# Designing a minibinder against a CopG family transcriptional regulator

The target is a CopG family transcriptional regulator.

Target sequence: MAYEDKQQFNVYLPPELIRRVKHAAVDSDTSLSGYVERVLATHLDRVERHGLDEASTVEGGPNPDA

Starting binder sequence: SLLTKKNLKSIKVEDDEKNDKLTITLIFRIKEDFTLTITITALDGGGGINSAEIEPSKPGLMTKEMFEMAKAETQAMVNALIAAAAS

Structure prediction before any mutation:
Amino acid sequence: MAYEDKQQFNVYLPPELIRRVKHAAVDSDTSLSGYVERVLATHLDRVERHGLDEASTVEGGPNPDA
Amino acid sequence: SLLTKKNLKSIKVEDDEKNDKLTITLIFRIKEDFTLTITITALDGGGGINSAEIEPSKPGLMTKEMFEMAKAETQAMVNALIAAAAS
């Protein structure tokens, strides 16, 4: 596949995700934008930390040659 | 990971209540002259098709491996929103 300026793909989202996210933002007393930003930034920070942990903790043994 | 907090330049959330559509646009700087713009579009009430786009600032630098990583990592971000909203 030749790579173009943008590439589109489907993502799975459950029904009513927008409503659930808006409701959660209200429950947290935050704006919709603020809520989404916080959730995604926290997720990305966790992925970055787990990536570091993965490099050092796989297997009880950090790099057992695998 | 390709999409990390360190790489993240911005997040923009556009709420189109009239059409029950939420658009989340994230810009990641992969390296000094190469960014990926990720656009997630969610439609409520449609029950169905939701999409994302990955737009490289320099398409020639986009590899198949990078696209597959970005695609998987985008779904992970969506999954994080799902999990957060479910609690």
């Amino acid at each position: 596949m030749a790579y173009e300026d943008k590439q589109q793909f489907n993502v799975y989202l459950p029904p009513e995700l927008i409503r659930r996210v808006k409701h959660a933002a209200v429950d947290s007393d935050t704006s919709l934008s603020g809520y989404v930003e916080r959730v995604l930034a926290t997720h990305l920070d966790r992925v970055e930390r787990h990536g570091l942990d993965e490099a050092s903790t796989v297997e009880g043994g950090p790099n057992p040659d695998a | 990971s390709l999409l990390t907090k360190k790489n993240l330049k911005s997040i923009k959330v556009e709420d189109d209540e009239k059409n029950d559509k939420l658009t989340i646009t994230l810009i990641f700087r992969i390296k000094e002259d190469f960014t990926l713009t990720i656009t997630i579009t969610a439609l409520d009430g449609g029950g169905g098709i939701n999409s994302a786009e990955i737009e490289p600032s320099k398409p020639g630098l986009m590899t198949k491996e990078m696209f597959e990583m970005a695609k998987a990592e985008t779904q992970a971000m969506v999954n994080a929103l799902i999990a957060a909203a479910a609690s």

All structures and binding changes described here are computed predictions, not experimental observations.

## The end of the binder helix

The first design makes two swaps, L81F and I82W. In the starting binder, L81 rests against target V39, and I82 against target P14 and L17. Following these swaps, the target is predicted to be bound worse, so the start remains the incumbent, the best design so far. F81 reaches target L17, V21, V36 and V39, and W82 adds target R20, but binder D44 loses contacts with target E16 and L17. The larger rings may disturb the fit nearby.

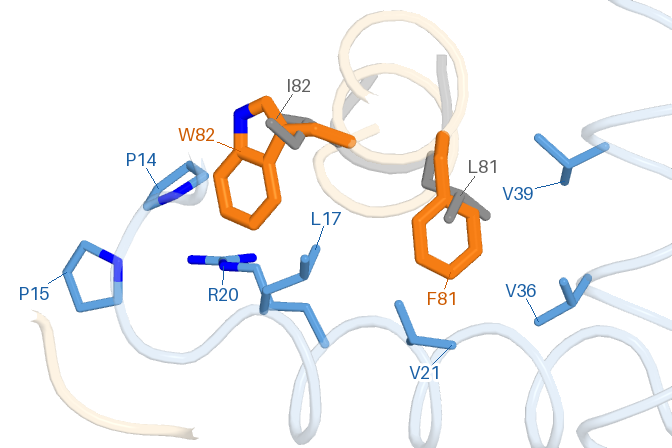
L81F and I82W, with old side chains in gray, new ones in orange, and target P14, P15, L17, R20, V21, V36 and V39 in blue. These views use one predicted model apiece and draw its polar contacts as dashes; only those that persist from model to model count as bonds in the text.

Next come S51Q and A85V. Loop residue S51 only grazes target Q8 through V11, while A85 meets target R20 and V21. After these swaps, the predicted affinity is higher, and both are carried forward. Q51 remains marginal, whereas V85 also reaches target Y35. A small branched side chain plausibly fills this space better, though neither swap is tested alone.

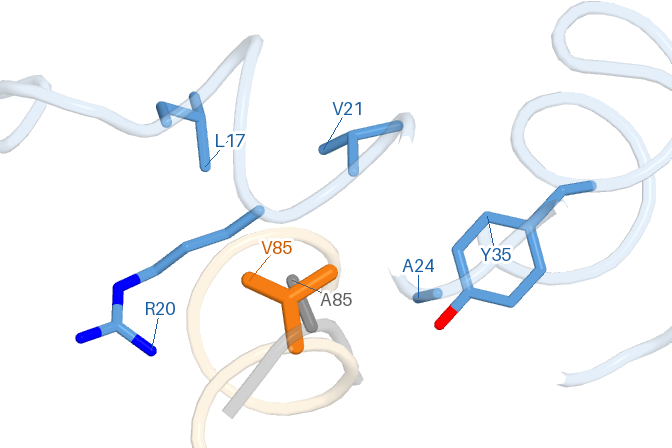
A85V with target L17, R20, V21, A24 and Y35.

T4I changes a loop residue that brushes target L44, and L81E replaces a leucine now touching target V21 and V39. The verdict on this pair is greatly reduced predicted binding. No reliable bound arrangement emerges, so the new contacts are unknown. A likely cause is the cost of stripping water from a carboxylate to place it between valines.

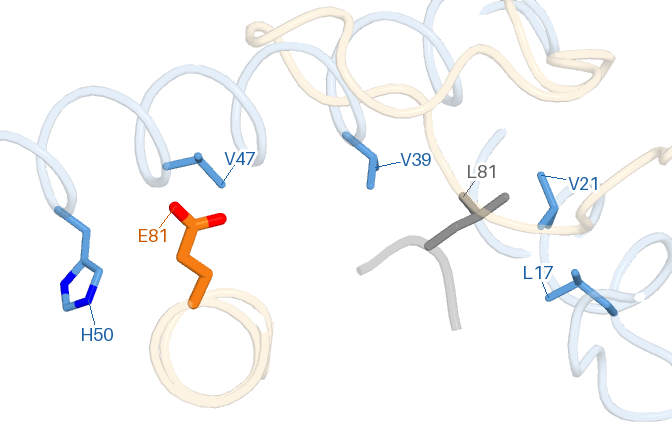
L81E laid onto the incumbent's pose, with target L17, V21, V39, V47 and H50.

## Around the target's E16 to K22 stretch

K6E and D44L alter two binder loops. K6 hydrogen-bonds through its backbone to target E48, while D44 touches target E16 and I18 and bonds to the backbone of target L17 and I18. This variant is modelled to bind about as tightly as the incumbent, which stays. The new glutamate lies near the like-charged target E48, and the leucine keeps only the target I18 contact. The aspartate's hydrogen bonds therefore seem dispensable here.

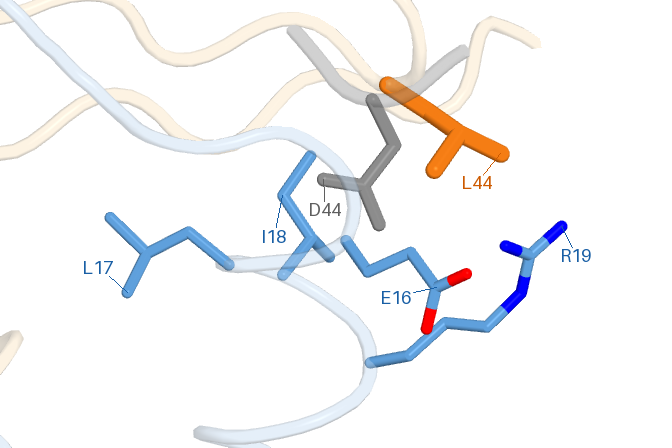
D44L with target E16, L17, I18 and R19.

Another design combines D20M, E53L and V85W. D20 skims target I18, E53 forms a salt bridge with target K6 and a hydrogen bond with target Q8, and V85 meets target R20, V21 and Y35. The short version: much worse binding is expected. M20 stays peripheral, L53 keeps its neighbors but loses the polar bonds, and W85 trades target Y35 for P14 and L17. Either the lost charge pairing or the oversized ring could be responsible.

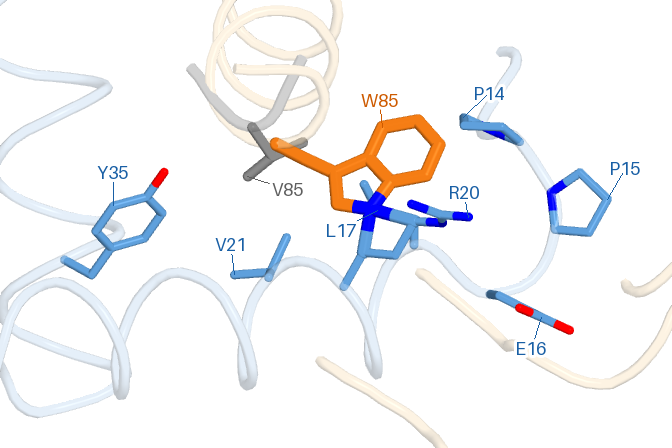
V85W with target P14, P15, E16, L17, R20, V21 and Y35.

L26P changes a second-strand residue in faint contact with target L40, and D44N neutralizes the aspartate beside target E16 through I18. Carrying both, the binder is predicted to attach with about equal firmness, and neither is kept. Neither P26 nor N44 holds a steady target contact, while binder I11 picks up target L40, which may partly compensate.

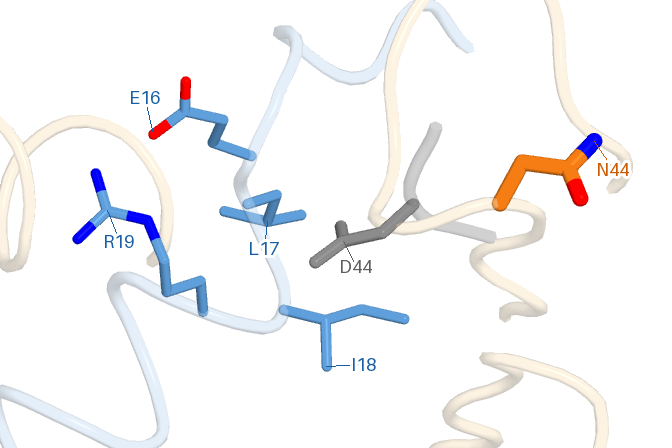
D44N with target E16, L17, I18 and R19.

In the design with L3V and D15L, the old L3 hardly reaches target L44, whereas D15 makes a salt bridge with target K22 and leans on target L32. Following these swaps, the target is expected to be bound about as well as by the incumbent, which is retained. V3 remains marginal, and L15 lies against target K22. Contact with the lysine's hydrocarbon stem may offset the missing salt bridge.

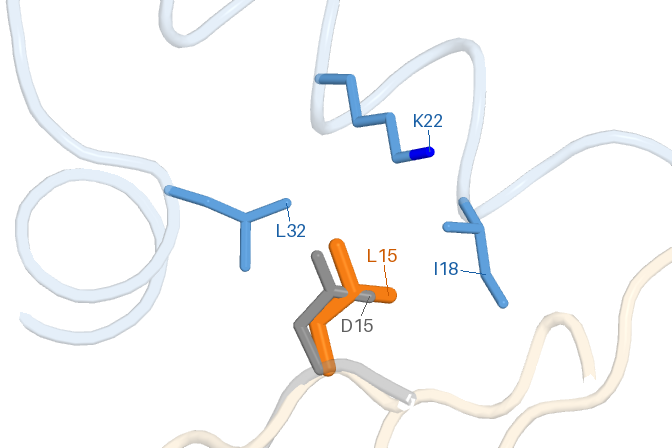
D15L with target I18, K22 and L32.

## Along the target's L32 to E48 helix

F28L shrinks a second-strand residue that touches target L44, and G45A adds a methyl group at a loop position with no lasting target contact. After these swaps, the computed affinity is higher, and this design becomes the incumbent. Neither new residue touches the target consistently, so direct contacts do not explain the gain. Elsewhere, binder K5 gains a backbone hydrogen bond with target L44, and binder M77 shifts from target L44 to L40, suggesting a small resettling.

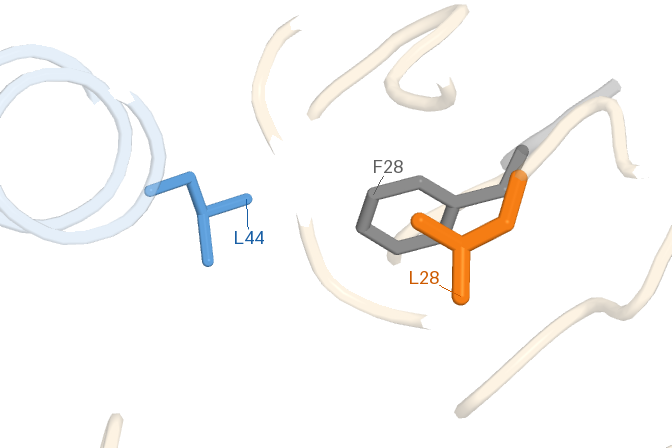
F28L with target L44.

K5M and V13Y come next. K5 forms a salt bridge with target D45 and bonds through its backbone to target L44 and E48, while V13 sits against target S33 and V36. The predicted verdict is sharply reduced binding. M5 touches target L44 and keeps the bond to E48, but loses the salt bridge and the L44 hydrogen bond. Y13 adds a bond to the backbone of target E37. The lost charge, crowding by tyrosine, or both may outweigh that addition.

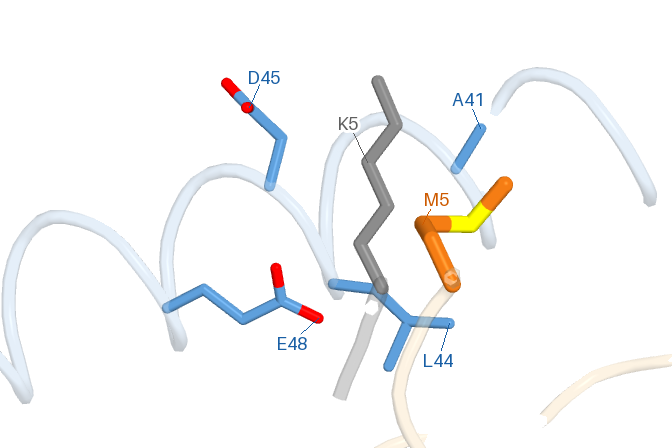
K5M with target A41, L44, D45 and E48.

## The target's strand and adjoining loop

Now consider D44N, A52G and K71M. In the incumbent, D44 touches target I18 and bonds to the backbone of target R19. A52 and K71 both contact target F9, with A52 also pairing to its backbone. This variant is predicted to bind less tightly than the incumbent. N44 loses the hydrogen bond, G52 retains only the backbone pairing, and M71 still meets target F9. Binder K5 and K6 also lose backbone bonds to the target, so the cost may be spread across the interface.

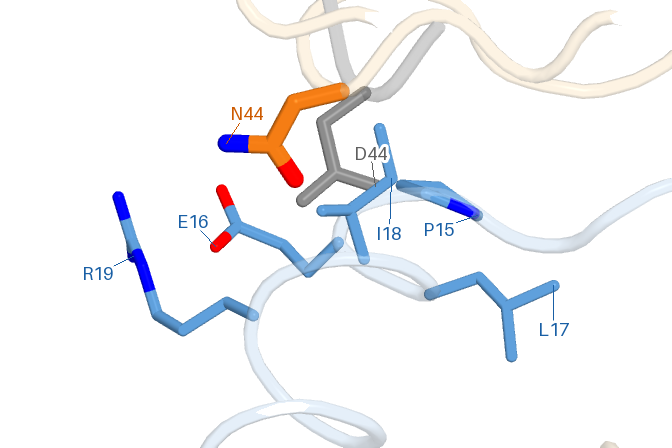
D44N with target P15, E16, L17, I18 and R19.

G48W and V78Y enlarge two neighbors of target L13: loop residue G48 pairs with its backbone, and helix residue V78 rests against it. In short, far worse binding is predicted. W48 keeps the backbone bond and spreads over target Y12 through P15, and Y78 still meets L13. However, binder K5, K6 and I24 lose contacts along the target's second helix. The added bulk may lever the partners out of register.

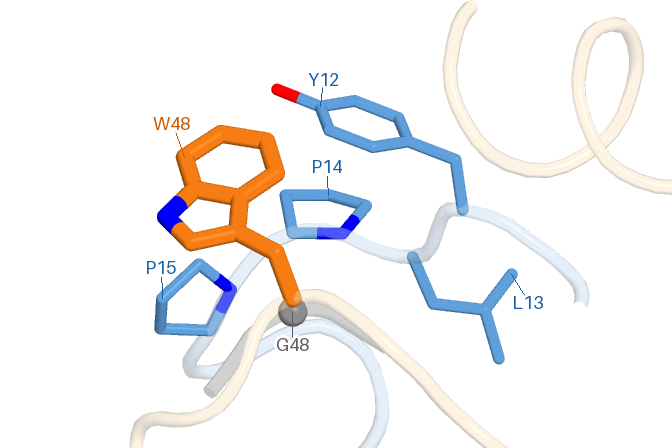
G48W with target Y12, L13, P14 and P15.

E55Q changes a fourth-strand residue lying against target K6, and K71Y changes the lysine beside target F9. Carrying these swaps, the binder is expected to attach less firmly. Both new residues keep the same partners, although binder K5, K6 and I24 again lose contacts. Removing a negative charge near target K6 may weaken attraction, but its effect cannot be separated from the tyrosine's.

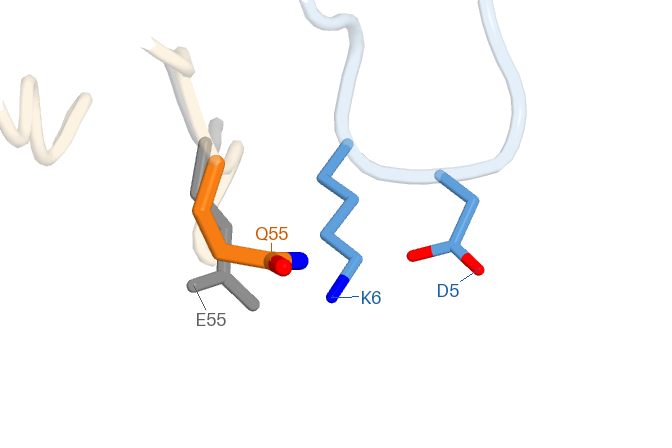
E55Q with target D5 and K6.

D44W replaces the aspartate beside target I18 and R19, while T74L replaces a helix threonine touching target F9. Following these swaps, the target is modelled to be bound far worse than by the incumbent. W44 lies against target I18 and R19 without the hydrogen bond, and L74 still touches F9. Earlier designs tolerate losing the aspartate's bonds, so excess bulk at one or both positions seems the likelier problem.

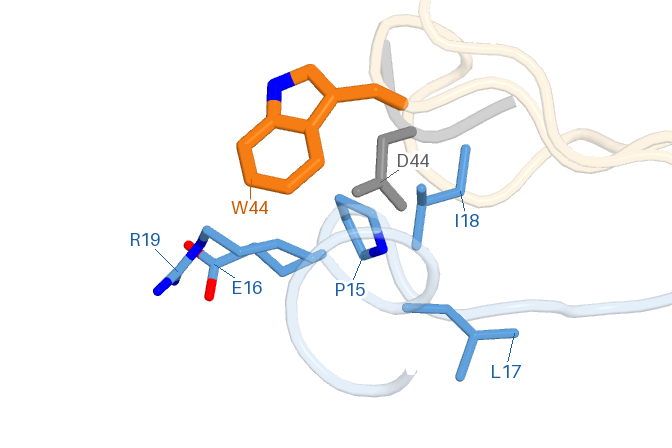
D44W with target P15, E16, L17, I18 and R19.

A52G and K71M return, this time with L28F. A52 and K71 both touch target F9, and L28 has no stable target partner. After these swaps, the predicted affinity is higher, and all three enter the incumbent. F28 regains target L44, G52 keeps the backbone pairing with target F9, and M71 offers that ring an uncharged, flexible side chain.

The same pair fares worse alongside D44N, so the accompanying swap matters. Yet F28 cannot simply take the credit, since an earlier design improves while removing it. The evidence supports the combination as a whole.

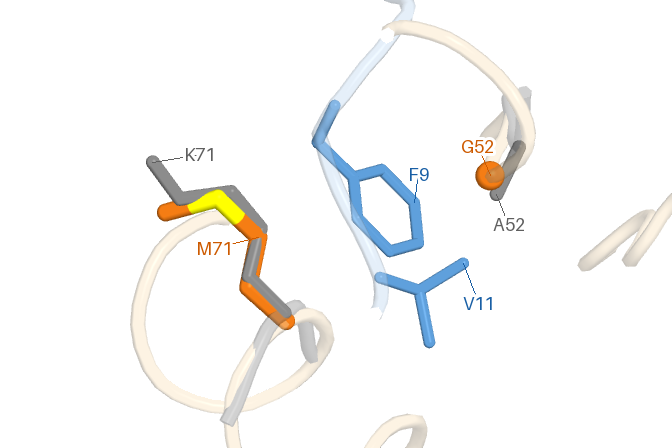
A52G and K71M with target F9 and V11.

## The hydrophobic face of the binder helix

V78I and L81Y both add volume. V78 touches target V11 and L13, and L81 touches target V21 and V39. The computed verdict is greatly reduced binding. I78 keeps its partners and Y81 adds target L17 and L40, but binder D44 and G47 lose backbone bonds to target E16 and L13, respectively. As with phenylalanine earlier, a ring at position 81 may be too large, though neither is tested alone.

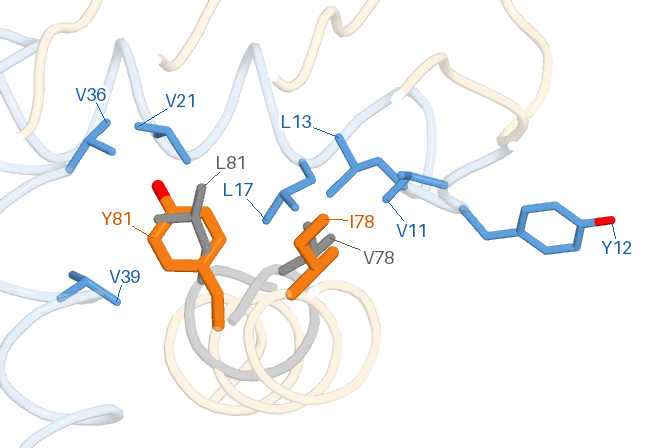
L81Y and V78I with target V11, Y12, L13, L17, V21, V36 and V39.

## The target's N-terminal segment

L61I and M62L alter the loop before the binder helix. L61 grazes target Y3, while M62 pairs with that residue's backbone and touches both Y3 and target Q7. This variant is expected to bind less tightly than the incumbent. I61 only brushes target A2 and Y3, and L62 holds Y3 but loses Q7. Methionine's longer, unbranched side chain may span these two residues better.

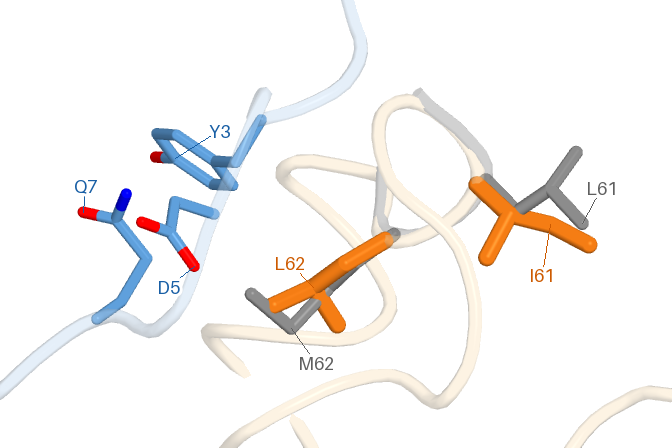
M62L and L61I with target Y3, D5 and Q7.

Q51E, E55K and E68A each change a charge. Q51 now rests against target L13, E55 lies against target K6, and E68 has no persistent target contact. The short version for these swaps: much worse predicted binding. E51 leaves L13 and only skims target Q8, F9 and V11, K55 stays beside target K6, and A68 remains uninvolved. A carboxylate probably suits the nonpolar site poorly, and the neighboring lysines may repel each other.

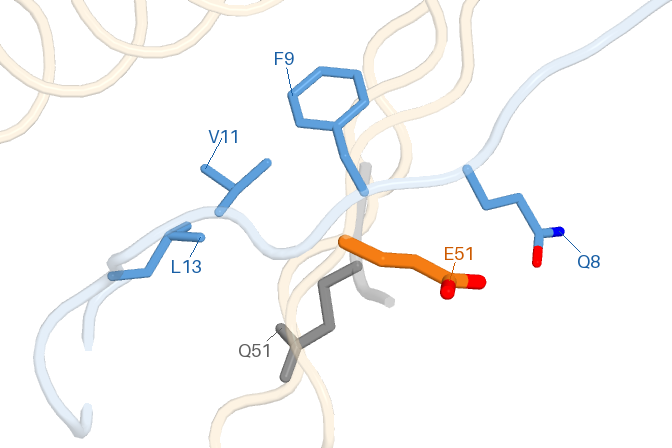
Q51E with target Q8, F9, V11 and L13.

## The whole interface

The best design overall is the one produced by L28F, A52G and K71M. It differs from the start by G45A, S51Q, A52G, K71M and A85V, with F28 restored. It is predicted to bind far better than the start, with a confidently modelled interface.

Its sequence: SLLTKKNLKSIKVEDDEKNDKLTITLIFRIKEDFTLTITITALDAGGGINQGEIEPSKPGLMTKEMFEMAMAETQAMVNALIAAVAS

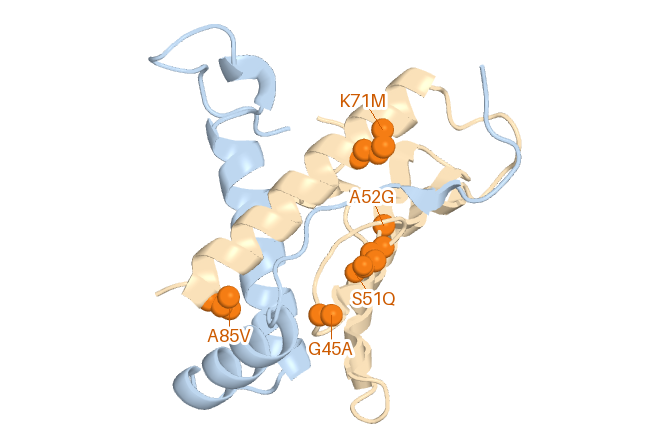
The final complex, with the target in pale blue, the binder in pale orange, and side chains that differ from the start as orange spheres.

The predictions favor a binder that follows the target's extended N-terminal segment with backbone hydrogen bonds, including those from G52 and I54 to target F9 and Q7, from G47 and G48 to target L13 and V11, and from M62 to target Y3. Binder I54, F67, M71 and T74 give target F9 largely nonpolar surroundings.

Against the target's helices and the loop leading into them, the favored side chains are mostly hydrophobic and moderate in size: valine at binder positions 13, 78 and 85, and leucine at 81. Around this core, the predictions favor keeping acidic E53 and E55 near target K6, lysine at position 5 near target D45, and a neutral residue at 51. The aspartates at binder positions 15 and 44 appear more replaceable.

Because the swaps come in groups, these preferences remain inferences. They argue against a negative charge at binder position 51 or 81, a positive one at 55, and large aromatic rings at 13, 44, 48, 78, 81, 82 or 85. Such rings often touch more of the target, yet every design carrying one at these positions is predicted to bind worse.